Biochemist: How does an antibody cover a largely helical site where greasy side chains sit among charged and polar groups that are costly to strip of water? The target is coenzyme PQQ synthesis protein D (PqqD) from Bacillota.

Its sequence is: MKLKNGIVTNSIDGESFAIATGEASKSFNGLIKNNPTAAYIFELLKTEQTEESIVKAMMDKYEVDEATVKADVNELLNLLKSKNLIEE

The starting antibody Fv is: VH: EVQLVQSGAEVKKPGSSVKVSCKASGGSISNFPISWVRQAPGQGLEWMGGISLMFDVTNYAQKFQGRVTITADESTSTAYMELSSLRSEDTAVYYCARVDSTYGVRLYGIDSWGQGTLVTVSS VL: NFMLTQPHSVSESPGKTVTISCTRSSGNIGNHYVYWYQQRPGSAPTTVIYRGSRRPSGVPDRFSGSIDSSSNSASLTISGLKTEDEADYYCQSGDDSGKTGVFGGGTKLTVL

Structural biologist: All the structures and effects here come from computation, and none has been checked by experiment. HC and LC denote the binder's heavy and light chains, each numbered sequentially. Every trial is compared with the template, the best design up to that point.

Biochemist: What does HC R106L do in CDR-H3?

Structural biologist: It scores below the template. A positive charge gives way to a branched hydrocarbon, but neither this variant nor the starting design can be placed reliably on the target, so contacts offer no explanation.

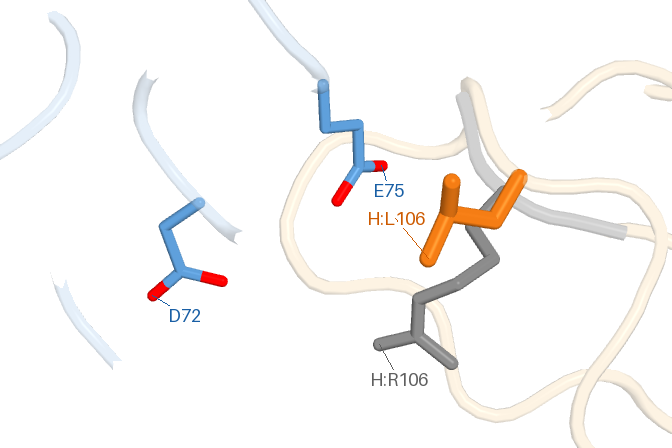
HC R106L is shown near target Asp72 and Glu75, with the old side chain gray, the new one orange and target residues blue. Only one of the repeated predictions is pictured each time, with dashes for its possible hydrogen bonds; some don't hold up in repeat predictions, and the text doesn't count them.

Biochemist: And LC R54Y, in CDR-L2?

Structural biologist: It is predicted to be neutral. The tyrosine hydrogen-bonds to target Asp65, whereas the arginine's contacts are uncertain, but the template stays unchanged.

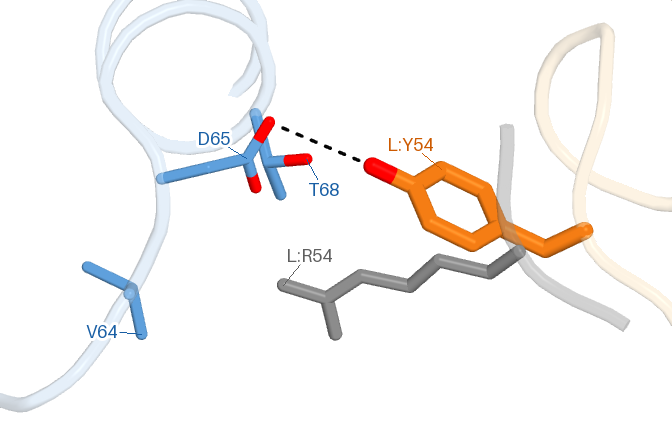
LC R54Y is shown with target Val64, Asp65 and Thr68.

Biochemist: What about HC Y103L with LC Y33F?

Structural biologist: The predicted effect is negative. CDR-H3 loses an aromatic ring and its hydroxyl, and CDR-L1 loses a hydroxyl. Without a dependable binding geometry, I cannot say which loss matters.

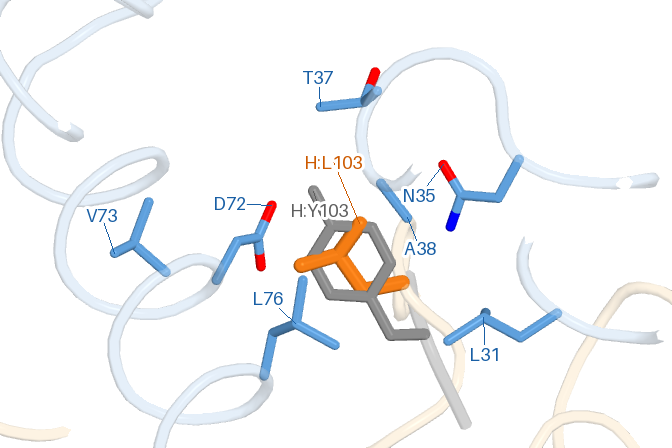
HC Y103L is shown with target Asn35, Thr37, Asp72 and Leu76.

Biochemist: How does LC R51Q fare?

Structural biologist: It is predicted to be deleterious. Glutamine keeps this CDR-L2 position polar while removing its charge, but the placement remains too uncertain to identify a lost interaction.

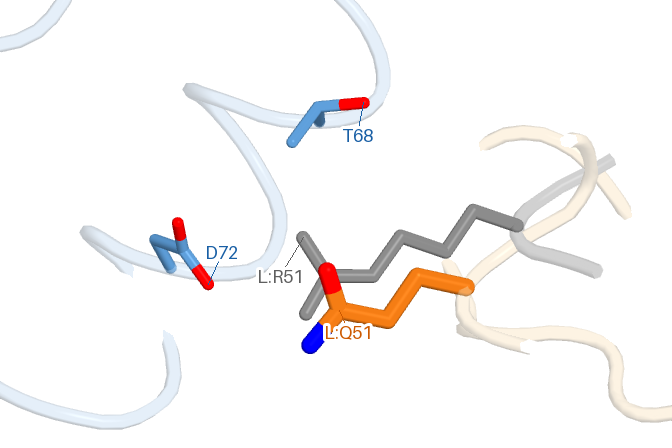
LC R51Q is shown with target Thr68 and Asp72.

Biochemist: And HC Y103L/V105R?

Structural biologist: The pair scores below the template. CDR-H3 gives up a ring and gains a long cationic side chain, again with no trustworthy contacts to interpret.

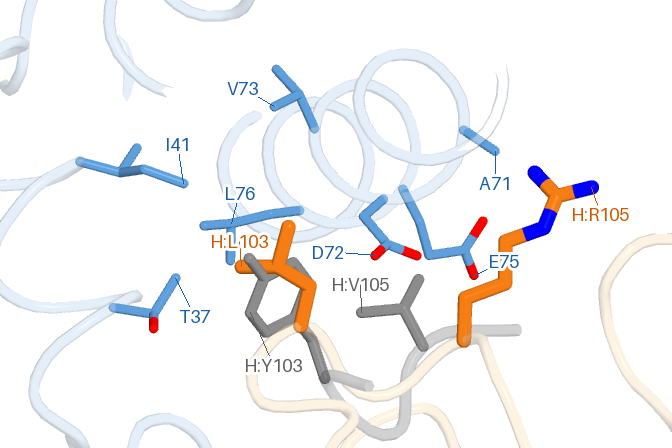
HC Y103L/V105R is shown with target Thr37, Ile41, Glu75 and Leu76.

Biochemist: What happens with LC Y33Q?

Structural biologist: The modelled interface improves greatly, and this becomes the template. The antibody now takes a well-defined position, although LC Gln33 only grazes target Ala71 and Glu75. Those contacts hardly explain the gain; perhaps a slimmer, flexible amide fits beside the helix where the ring cannot.

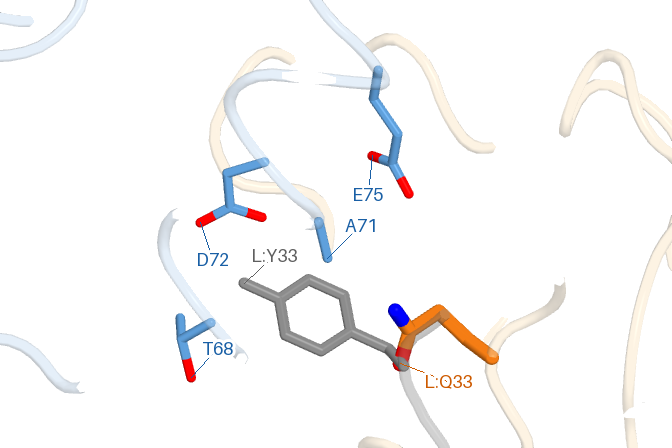
LC Y33Q is shown with target Thr68, Ala71, Asp72 and Glu75.

Biochemist: What about HC T102I, in CDR-H3?

Structural biologist: The predicted effect is strongly negative. HC Thr102 makes a backbone hydrogen bond with target Asn35, and both lies against and hydrogen-bonds to target Asp72. Isoleucine is also beta-branched but lacks the hydroxyl, which may be why the defined binding geometry disappears.

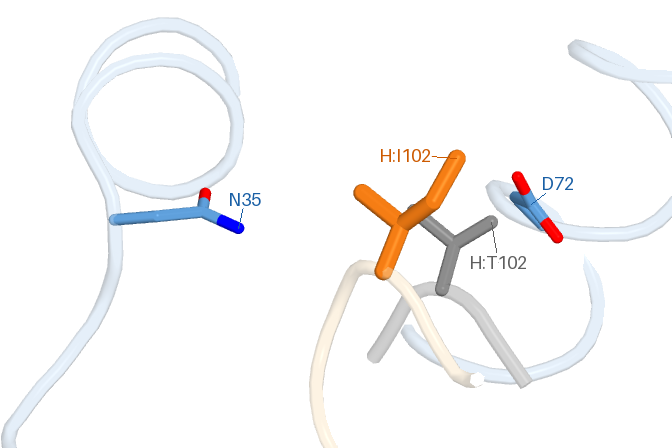
HC T102I is shown with target Asn35 and Asp72.

Biochemist: And HC Y103L on its own?

Structural biologist: It scores far below the template. The tyrosine nestles among target Asn35, Thr37, Ala38, Ile41, Asp72 and Leu76, and hydrogen-bonds to Thr37. Leucine leaves no reliable placement, presumably because it can neither fill that space nor supply a polar tip.

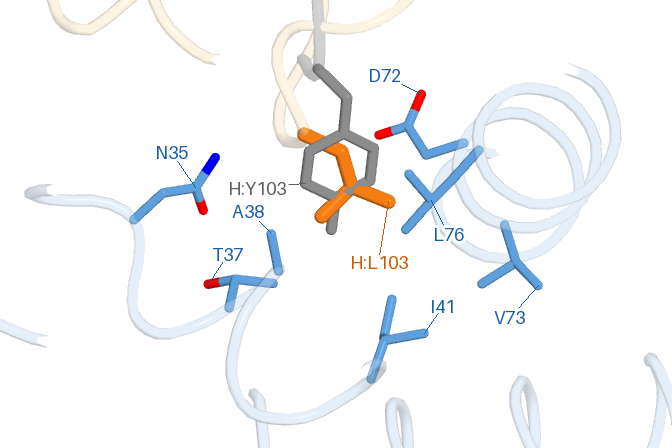
HC Y103L is shown with target Thr37, Ala38, Ile41 and Leu76.

Biochemist: How about HC M54N with LC Q33F?

Structural biologist: The modelled interface deteriorates sharply and its geometry becomes uncertain. HC Met54, in CDR-H2, only brushes target Ser27, Phe28 and Leu31, and LC Gln33 is similarly peripheral. Returning a ring to LC position 33 is a plausible cause, but the mutations cannot be separated.

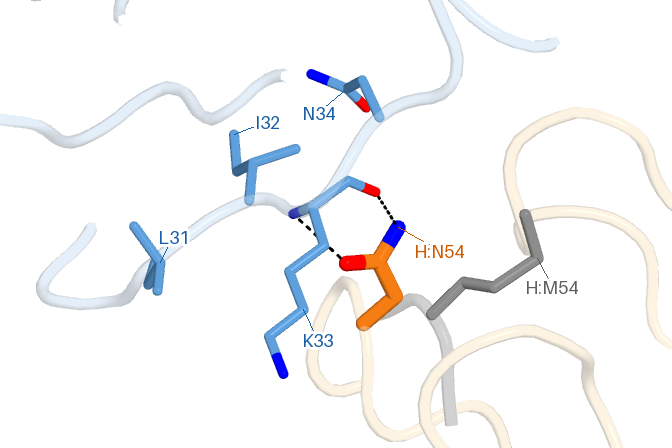
HC M54N is shown with target Leu31, Ile32, Lys33 and Asn34.

Biochemist: What does HC F55Q/T102K do?

Structural biologist: It is predicted to be highly deleterious, leaving no credible arrangement. In the template, HC Phe55 of CDR-H2 rests against target Phe28, Leu31 and Leu79, while HC Thr102 bonds to target Asn35 and Asp72. An amide may suit the greasy patch poorly, lysine may be too long for threonine's place, or both.

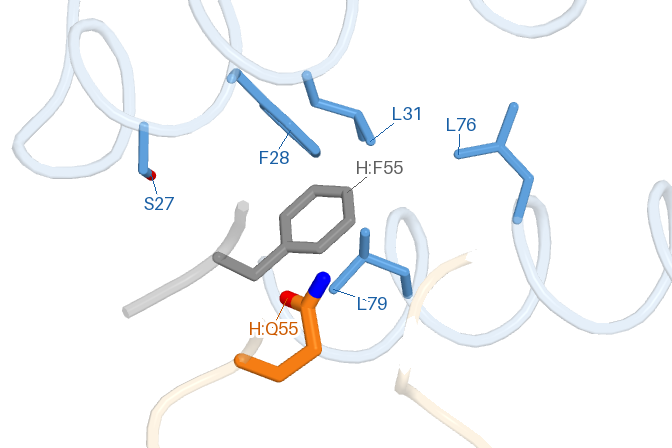
HC F55Q is shown with target Phe28, Leu31 and Leu79.

Biochemist: And HC T102Y?

Structural biologist: It scores below the template. Tyrosine makes a backbone hydrogen bond with target Asp72 but loses threonine's link to target Asn35. HC Arg106 gains a salt bridge to Asp72 and LC Arg51 meets target Thr68, without compensating. I infer that this position prefers its hydroxyl on a small side chain.

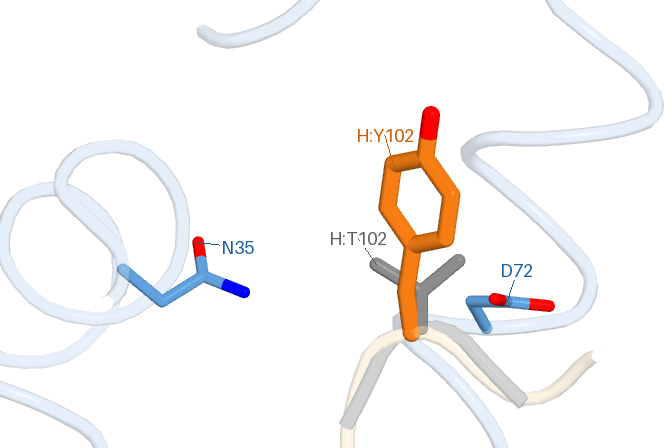
HC T102Y is shown with target Asn35 and Asp72.

Biochemist: What about HC L53I/Y103L?

Structural biologist: The predicted effect is strongly negative, and the complex loses definition. HC Leu53 in CDR-H2 has only a glancing contact with target Ser27. Removing the extensively packed HC Tyr103 is very costly even alone, so this says little about isoleucine.

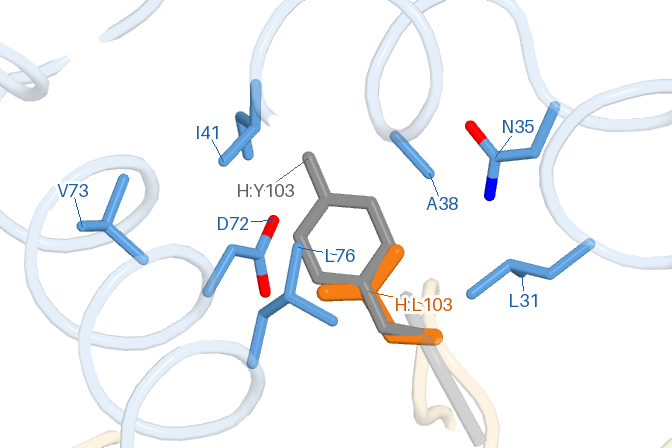
HC Y103L is shown with target Asn35, Ala38, Ile41 and Leu76.

Biochemist: How does LC R51K/R54Y fare?

Structural biologist: It scores about level with the template, which stays. LC Arg51 and Arg54 form salt bridges with target Asp72 and Asp65, respectively. In their place, Lys51 contacts target Thr68 with a backbone hydrogen bond, and Tyr54 lies against Asp65 and hydrogen-bonds to it. The antibody shifts, gaining LC contacts with target Ala71, Asp72 and Asn78 but losing HC packing on target Leu31 and Glu75, apparently an even trade.

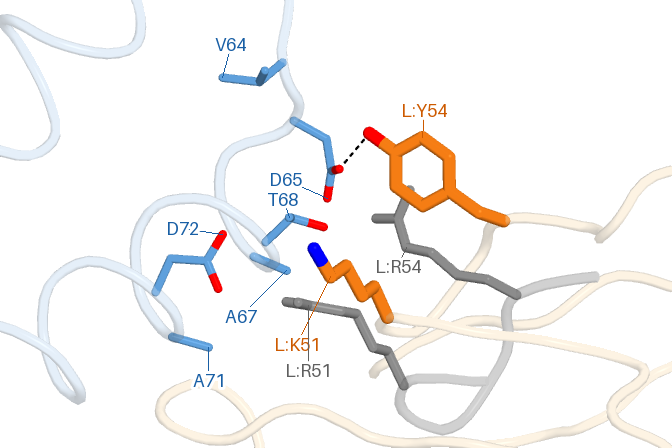
LC R51K/R54Y is shown with target Asp65, Thr68 and Asp72.

Biochemist: And HC R106N?

Structural biologist: The modelled interface deteriorates. Asparagine still touches target Glu75, but a hydrogen bond replaces arginine's salt bridge. Despite new LC contacts, HC Phe55 leaves target Phe28, and HC Tyr103 leaves target Ala38 and Ile41. Since leucine also falls short here, arginine's charge and reach probably matter.

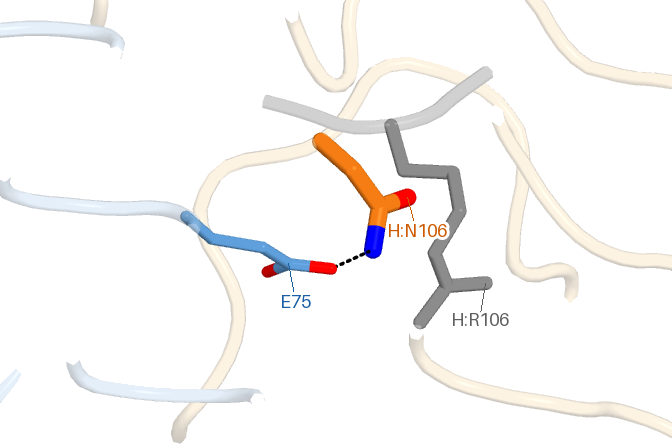
HC R106N is shown with target Glu75.

Biochemist: What about LC R51N/R54K?

Structural biologist: The pair is predicted to be beneficial and is carried forward. Both salt bridges go: LC Asn51 sits against target Thr68 with a backbone hydrogen bond, and LC Lys54 scarcely reaches target Asp65. The antibody shifts, letting LC Gln33 meet target Ala71 and hydrogen-bond to target Asp72. Similar contacts accompany the neutral R51K/R54Y, so they do not fully explain the gain.

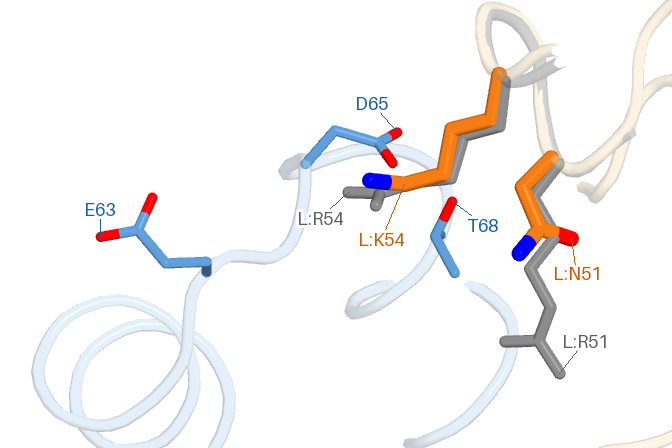
LC R51N/R54K is shown with target Glu63, Asp65 and Thr68, with the old binder laid onto the new pose.

Biochemist: What does HC F55V do?

Structural biologist: It scores above the template and replaces it. Valine keeps the contact with target Leu79 while giving up target Ser27 and Phe28. HC Asp56 takes over from HC Met54 in hydrogen-bonding to Ser27, and HC Val105 reaches target Leu76, although LC Gln33 loses its bond to target Asp72 and LC Asn51 its packing against target Thr68. A smaller hydrophobe may let the neighbouring loops settle.

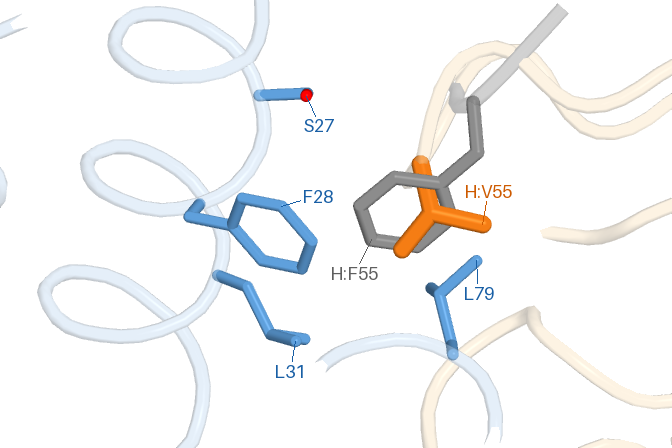
HC F55V is shown with target Ser27, Phe28, Leu31 and Leu79.

Biochemist: And HC V105R with LC Q33F?

Structural biologist: The modelled interface deteriorates severely, with no dependable placement left. In the template, HC Val105 lies against target Glu75, Leu76 and Leu79, and LC Gln33 against target Ala71. A bulky charge beside the leucines or a ring beside the helix could each be responsible.

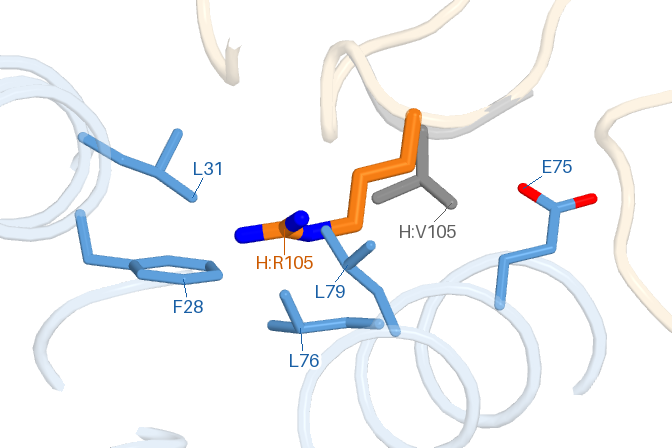
HC V105R is shown with target Glu75, Leu76 and Leu79, with the variant laid onto the earlier design's pose.

Biochemist: How about LC N51R/D96R?

Structural biologist: The predicted effect is positive, and both mutations are kept. LC Arg51 exchanges asparagine's hydrogen bond to target Thr68 for a salt bridge with target Asp72, while LC Lys54 picks up Thr68. In CDR-L3, Arg96 only skims target Asn78, where aspartate makes a backbone hydrogen bond. HC Arg106 loses a bridge to Asp72, HC Asp56 its bond to target Ser27, and LC Gln33 its packing against target Ala71. Added positive charge may suit this acidic surface, but neither mutation earns sole credit.

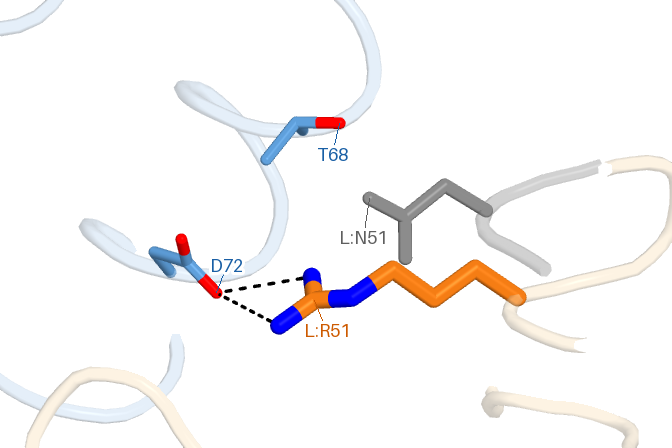
LC N51R is shown with target Thr68 and Asp72.

Biochemist: Which design comes out best overall?

Structural biologist: The one carrying HC F55V and LC Y33Q/R54K/D96R, with LC Arg51 restored. It scores far above the start, and its interface is predicted with confidence.

Its sequence is: VH: EVQLVQSGAEVKKPGSSVKVSCKASGGSISNFPISWVRQAPGQGLEWMGGISLMVDVTNYAQKFQGRVTITADESTSTAYMELSSLRSEDTAVYYCARVDSTYGVRLYGIDSWGQGTLVTVSS VL: NFMLTQPHSVSESPGKTVTISCTRSSGNIGNHQVYWYQQRPGSAPTTVIYRGSKRPSGVPDRFSGSIDSSSNSASLTISGLKTEDEADYYCQSGDRSGKTGVFGGGTKLTVL

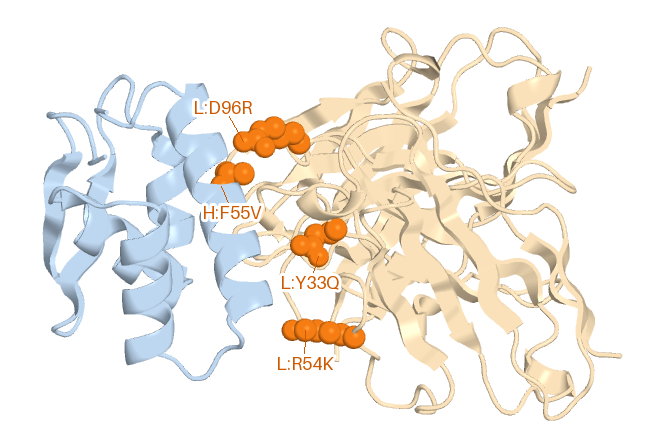
The final complex is shown with the target pale blue, the binder pale orange and side chains that differ from the start as orange spheres.

Biochemist: So what does this target want from a binder?

Structural biologist: The predictions favor an interface built around CDR-H3: a small hydroxyl-bearing residue at HC 102 for target Asn35 and Asp72, and tyrosine at HC 103 to fill the space between the helices and bond to target Thr37. Compact hydrophobes at HC 55 and 105 cover target Leu79.

Around that core, they favor cations facing the target's acids: HC Arg106 with Glu75, LC Arg51 with Asp72 and LC Lys54 with Asp65, though the two LC positions tolerate some paired replacements. At LC 33, glutamine is much preferred to tyrosine. They argue against enlarging HC Thr102, replacing HC Tyr103 with leucine or neutralizing HC Arg106. Phenylalanine at LC 33, glutamine at HC 55 and arginine at HC 105 also look unfavorable, but that evidence comes only from combined mutations.